# A minibinder for an AlpA family transcriptional regulator from Actinomycetota

Target: MAPQVELDDLLDAEQVAEVLGLSSRGAVSVYRRRYSDFPAPVLERSSGRCQLWARADVVAWGRSRQR

Starting binder: QITYNLPFDESVDKALELAKNPEERDRFVDAVERAVREGRELLRREPGARATLSIIIVVTPDGDVIFVITLRTSSGVTRTVPVTFRGRGRLLLQ

Predicted structure:
């Protein structure tokens, strides 16, 4: 990633669901457990709440699934 | 005093490596989340504005490491949230 990142390029779980076309943020948790190659968040609390992903990682993963 | 401006994800990784326990890890995560939340609030009030986030790493002469989380909007607003890990400068340089 660049030293400066656009704020819009940091996604919470709800935004990840929107990018991937999933029904809710809960589906993100299911995908994360189901797919070993699902992108890890850049940032996550110890409890697993408050997760942020890089938009580029999510988009790239979504594209790889459509092949 | 040494200052680093690494790729954002590398700066996050350095902070998580320097944290000794879940409380310190969560303190850093909370600071980033606070900066993101403040940035989103600022952008909501300024249609067409954009914002960037960066992390500047400062190693002080006393050996402390300060992660300066910096939010900057296209309108010129700057916000900073510092997170200090005392005595960790030697670990950062390894």
């Amino acid at each position: 990633m660049a030293p400066q990142v656009e704020l819009d390029d940091l996604l919470d779980a709800e935004q990840v669901a929107e990018v991937l076309g999933l029904s809710s943020r809960g589906a993100v948790s299911v995908y994360r457990r189901r797919y070993s190659d699902f992108p890890a968040p850049v940032l996550e609390r110890s409890s697993g709440r408050c997760q942020l992903w890089a938009r580029a990682d999510v988009v790239a993963w979504g594209r790889s699934r459509q092949r | 005093q040494i200052t680093y401006n690494l790729p954002f994800d590398e700066s996050v990784d350095k902070a998580l490596e320097l944290a000794k326990n879940p409380e310190e890890r969560d303190r850093f995560v909370d600071a980033v989340e606070r900066a993101v939340r403040e940035g989103r609030e600022l952008l909501r009030r300024e249609p067409g504005a954009r914002a960037t986030l960066s992390i500047i790493i400062v190693v002080t002469p006393d050996g402390d490491v300060i992660f300066v989380i910096t939010l900057r909007t296209s309108s010129g607003v700057t916000r900073t949230v510092p997170v200090t890990f005392r005595g960790r400068g030697r670990l950062l340089l390894q």

Every structure and outcome described here came from a model's predictions, not from an experiment.

## Helix 2 and its surroundings

After our first step, T3I/V36R, the predicted affinity was higher. Ile3, in strand 1, made no lasting contact, nor had the threonine. In helix 2, Val36 had rested against target Leu7. Arginine kept that contact and reached further on the target, touching Leu52, forming a salt bridge with Asp12, and hydrogen bonding to Gln15 and the Leu10 backbone. Its long stem and charged tip probably suited this mixed surface. We carried both edits forward as the reference, the best design so far.

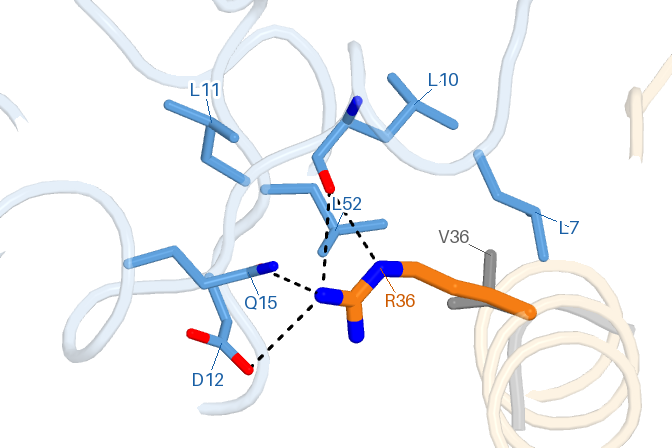
V36R near target Leu7, Leu10, Asp12, Gln15 and Leu52, with the old side chain gray, the new one orange and target residues blue. Each close-up shows one of several predicted models, with close polar atoms joined by dashes; the text goes by what most predictions agree on, which may be fewer bonds.

With V29L, predicted binding held steady. In helix 2, leucine kept valine's contacts with target Leu43 and Arg45 but not Glu44, and binder Asp26 lost its hydrogen bonds to target Ser46. The reference stayed.

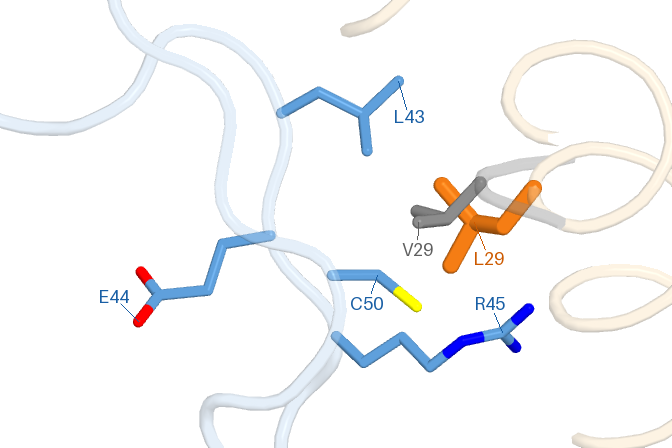
V29L beside target Leu43, Glu44 and Arg45.

Variant R40T/I55M had lower computed affinity than the reference. Arg40, in helix 2, had formed a salt bridge with target Asp12, whereas the short, neutral threonine only grazed target Leu7. Position 55, in strand 2, remained marginal, so the lost charge pair was the likelier cause.

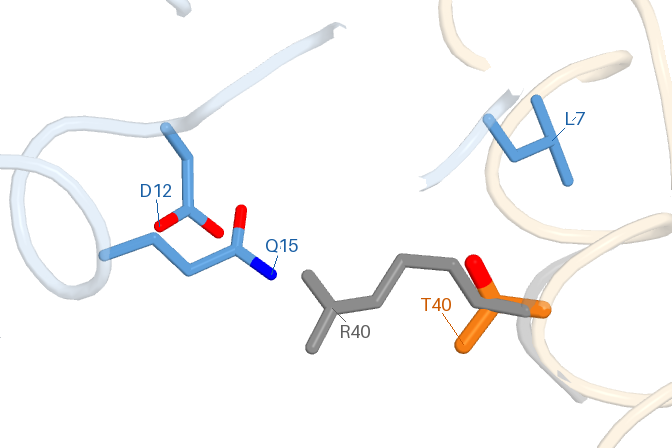
R40T with target Leu7, Asp12 and Gln15.

Our calculations indicated that L6W was neutral toward complex formation. Leucine and tryptophan alike only brushed target Pro3 from this loop, so the larger ring apparently found nothing to grip.

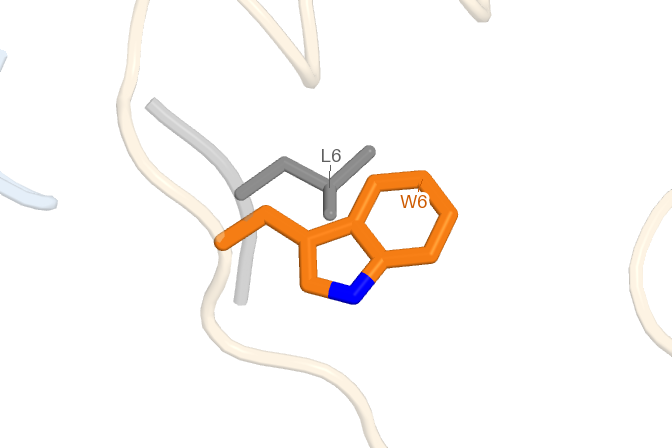
L6W, with no target residue close enough to be drawn.

After F8L/P22I/R36N, the predicted affinity was far lower. In helix 1, Phe8 had touched target Val5 and Leu10 and made a backbone hydrogen bond with Ala2; leucine kept only Val5. Asn36 retained only target Leu52, while position 22 in helix 2 stayed peripheral. Shrinking the side chains at 8 and 36 could both have contributed.

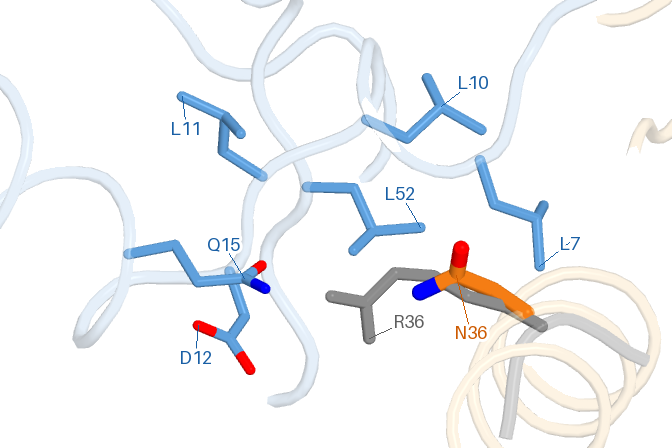
R36N with target Leu7, Asp12, Gln15 and Leu52.

With R36L/R40M, modelled binding deteriorated. Both new side chains touched target Leu7, and Leu36 also met target Leu52, but neither could pair with target Asp12 as the arginines had. Hydrophobic contact apparently did not make up for the lost polar bonds.

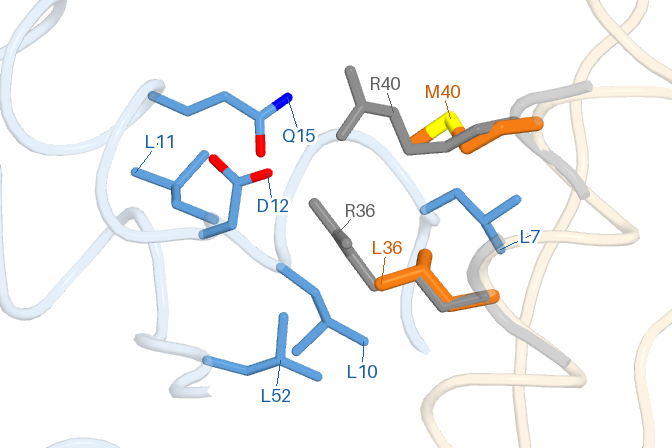
R36L and R40M with target Leu7, Asp12 and Leu52.

Variant V29L/R36L/A51H had sharply decreased predicted affinity. Leu36 now touched only target Leu52, and binder helix 1 lost its bonds to target Met1 and Ala2. His51, in strand 2, preserved alanine's backbone hydrogen bond and contact with target Leu7. V29L had been neutral alone, so suspicion fell on the missing arginine and the bulkier histidine.

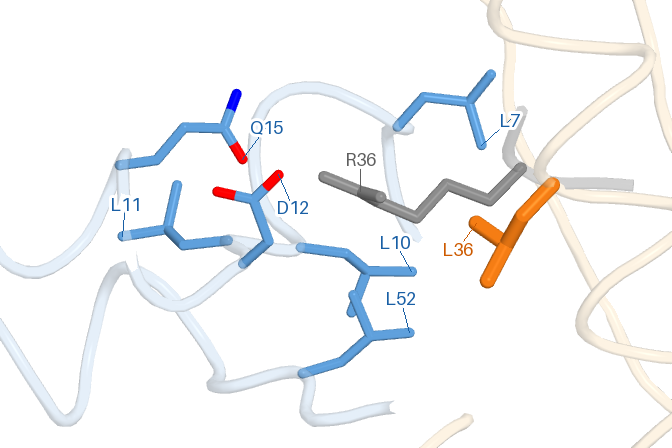
R36L with target Leu7, Leu10, Asp12 and Leu52.

## Strand 2 and the flanking helices

Our calculations indicated that D30Q/S54M disfavored complex formation. Gln30, in helix 2, still touched target Arg45 but lacked aspartate's salt bridge, and binder Asp26 lost its bridge to that arginine too. In strand 2, Met54 lay against target Gln4 as serine had. The lost charge pairing offered the simplest explanation.

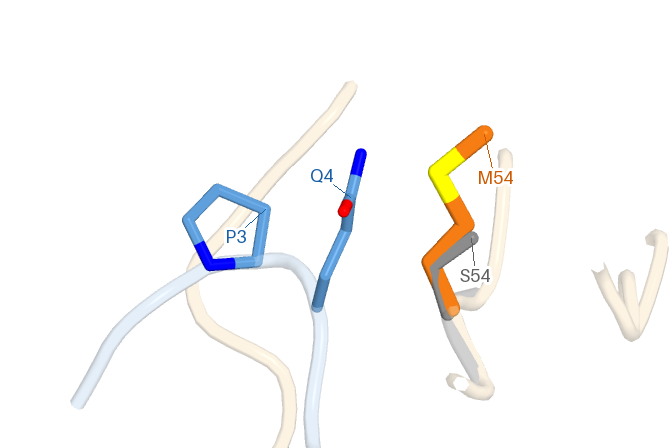
S54M beside target Pro3 and Gln4.

After L6Q/L53N, the predicted affinity fell steeply. Position 6 remained marginal. In strand 2, Asn53 kept leucine's backbone hydrogen bond with target Val5 but lost touch with target Leu7, as did binder Arg36. A polar amide probably fitted this hydrophobic spot poorly.

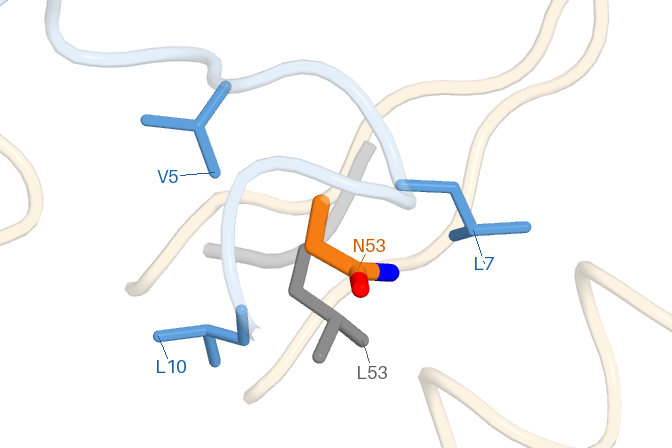
L53N with target Val5, Leu7 and Leu10.

With D9L/R36V, computed binding held level, and the reference stayed. In helix 1, leucine exchanged Asp9's contact and hydrogen bond with target Met1 for contact with target Val42. Val36 touched only target Leu7. The new hydrophobic contact may have offset the loss of arginine's polar bonds, which were evidently dispensable in this combination.

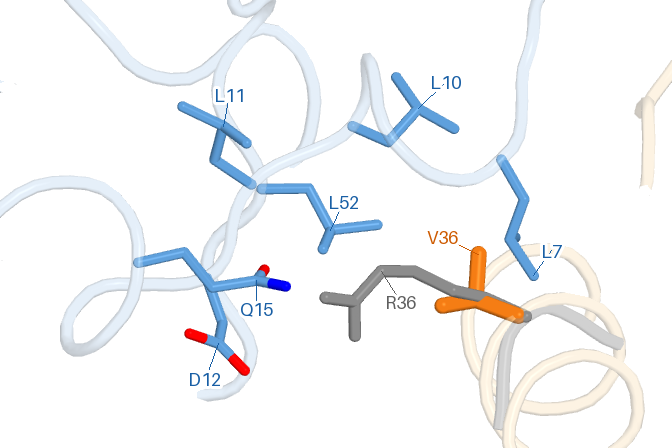
R36V with target Leu7, Asp12, Gln15 and Leu52.

Variant N5G/L53D showed a large drop in predicted affinity. The model could not place the binder with confidence, so there were no new contacts to read. Loop residue Asn5 had only skimmed target Pro3, making a charge in place of Leu53, beside target Leu7, the more plausible problem.

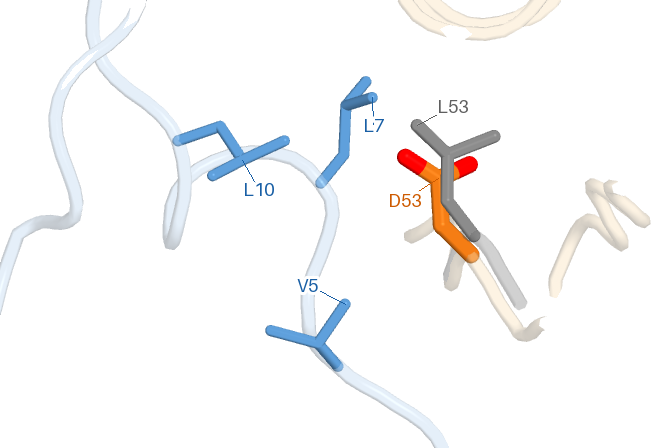
L53D with target Val5, Leu7 and Leu10.

Our calculations indicated that L43E worked against complex formation. The binder's Leu43, in helix 2, had hardly touched target Leu7. Glutamate brought a negative charge close to target Asp8, suggesting repulsion, and binder helix 1 lost its bonds to target Met1 and Ala2.

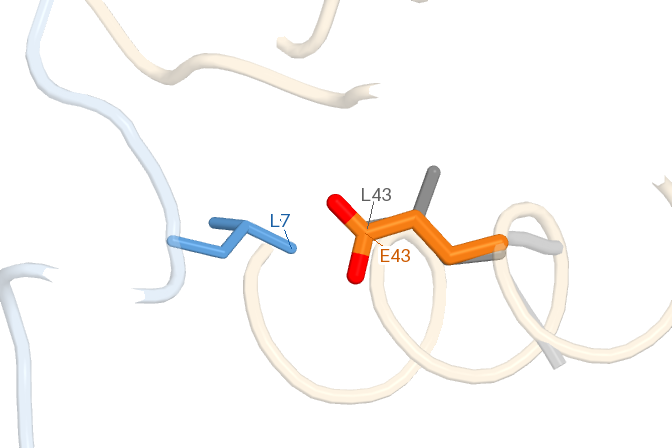
L43E near target Leu7.

After R36G/L43M, the predicted affinity was lower. Binder Met43 gained a closer contact with target Leu7, but Gly36 gave up nearly everything arginine had done. Glycine also tends to destabilize helices, which may have added to the cost.

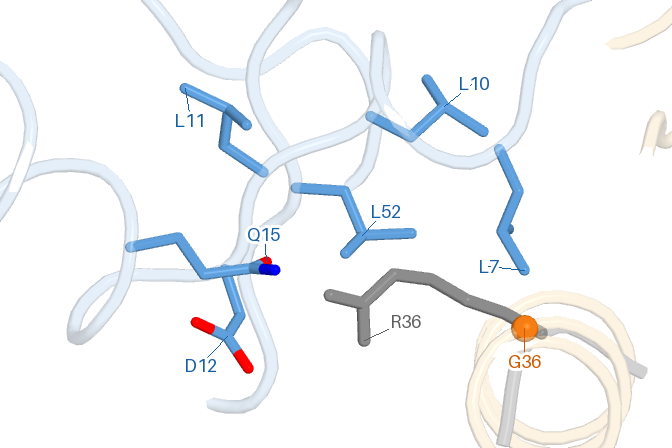
R36G with target Leu7, Asp12, Gln15 and Leu52.

## Helices 1 and 2

With D9E/E33R/L53W, modelled binding deteriorated greatly. Glu9 lost aspartate's hold on target Met1, while Arg33, in helix 2, reached target Cys50. Trp53 kept the backbone bond and touched target Val5, Leu7 and Leu10, yet binder Phe8 and Ser54 lost interactions with target Ala2 and Gln4, respectively. The large ring may have displaced its neighbors despite its added contacts.

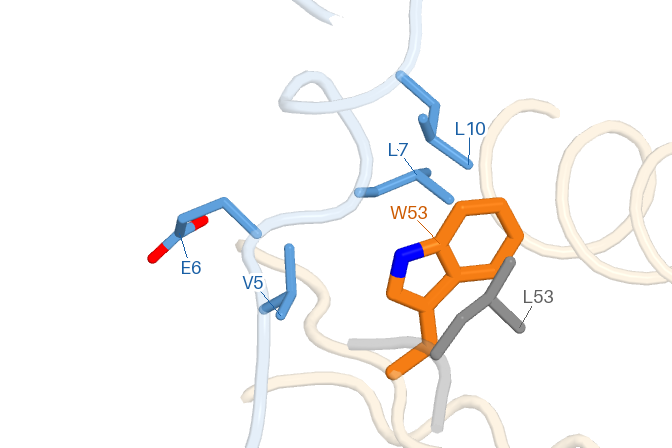
L53W with target Val5, Glu6, Leu7 and Leu10.

Variant E33R, on its own, had increased predicted affinity and became the reference. Glutamate had only grazed target Leu52. Arginine lay against target Leu52 and Cys50 and hydrogen bonded to the Cys50 backbone, probably helped by its longer reach. This pointed to the other edits as the cause of the previous step's drop.

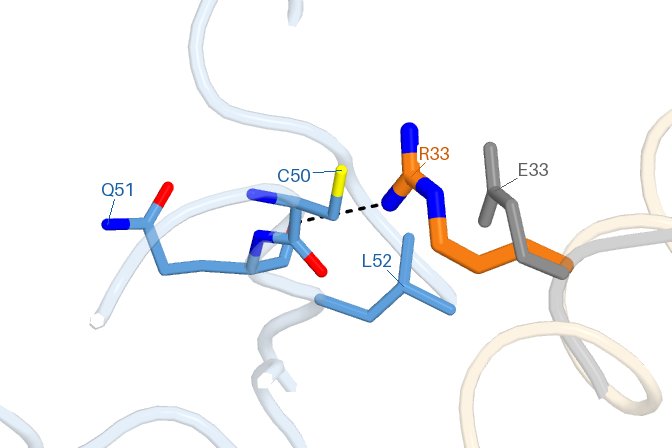
E33R with target Cys50, Gln51 and Leu52.

Our calculations indicated that D9Y left complex formation about as favorable. Tyrosine left target Met1 and spread across target Val5, Leu10, Val42 and Ala54, but binder Arg33 lost its hydrogen bond. Gains and losses seemed to cancel, and we kept Asp9.

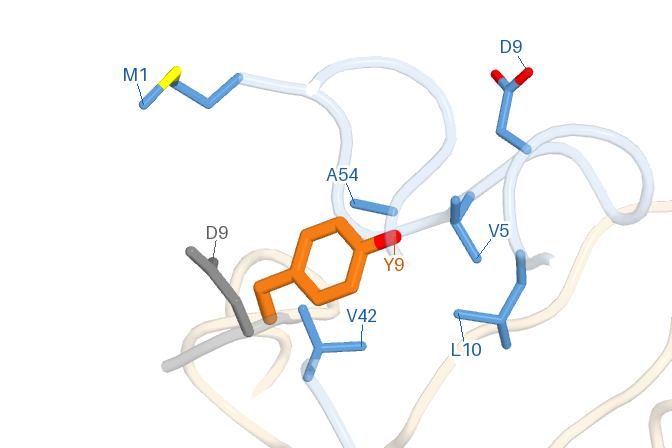
D9Y with target Met1, Val5, Leu10, Val42 and Ala54.

After D9V/R33I/G39W, the predicted affinity was lower. Val9 made no lasting contact, and Trp39 in helix 2, like glycine, only brushed target Leu7. Ile33 kept target Cys50 and Leu52 without the hydrogen bond. Binder Leu53 and Leu71 also lost target Leu7, and no single edit could be blamed.

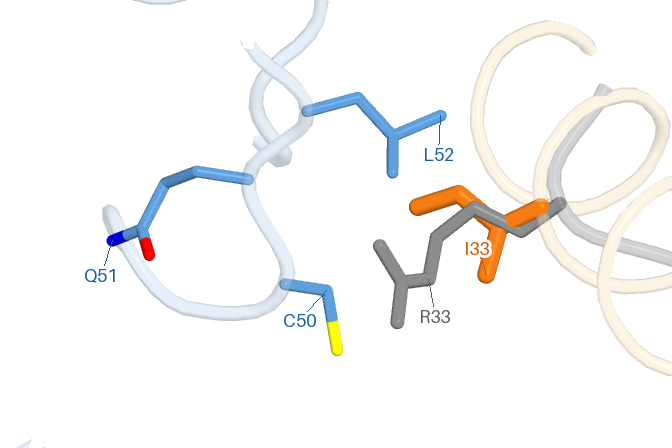
R33I with target Cys50, Gln51 and Leu52.

With L6H/R33L/V58T, predicted binding improved, and all three edits were kept. Leu33 touched target Leu52 but gave up arginine's interactions with target Cys50. His6 remained marginal, and position 58, in strand 2, had no steady contact before or after. The contacts did not explain this gain.

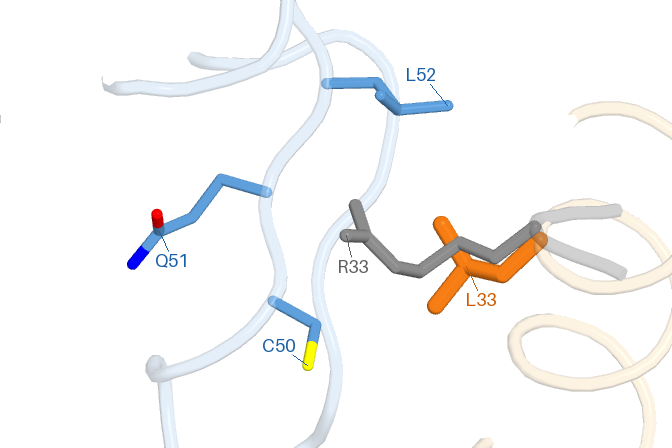
R33L with target Cys50, Gln51 and Leu52.

## The whole interface

That last reference, T3I/L6H/E33L/V36R/V58T relative to the start, was the best design overall. It was predicted to bind far better than the starting binder, with a confidently modelled interface.

Final binder: QIIYNHPFDESVDKALELAKNPEERDRFVDAVLRARREGRELLRREPGARATLSIIITVTPDGDVIFVITLRTSSGVTRTVPVTFRGRGRLLLQ

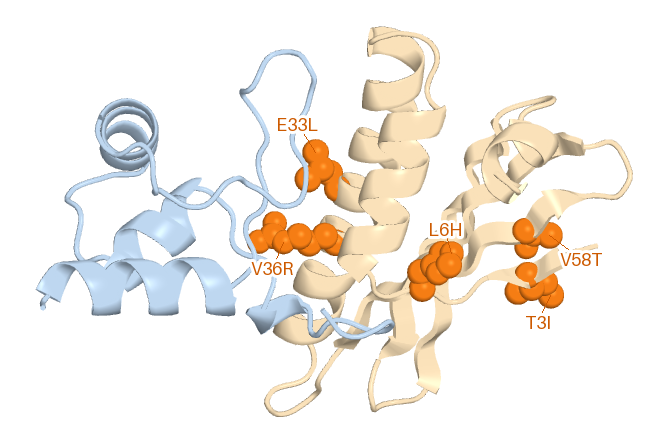
The final complex, with the target pale blue, the binder pale orange and side chains that differ from the start as orange spheres.

So what did the predictions favor for this target? They favored backbone pairing of binder Ala51 and Leu53 with target Leu7 and Val5, and hydrophobic cover for target Leu7 from Ala51, Leu53 and Leu71. Leucine looked best at 53: variants with a polar, charged or much larger residue there all fared far worse, though each carried other edits. The best designs also kept Phe8 against target Val5 and Leu10, and Val29 and Val32 against target Leu43.

Around those contacts, the predictions favored complementary charges: arginine at 36 for target Asp12 and its neighbors, aspartates at 26 and 30 for target Arg45, and Arg50 for target Glu6. Arg40 seemed worth keeping, although it made no steady contact in the final model. Position 33 did well with arginine or, alongside other edits, leucine against target Leu52, while positions 6 and 9 tolerated some variety. The predictions argued against an acid at binder position 43 near target Asp8, and against trading salt bridges for neutral side chains without a compensating gain.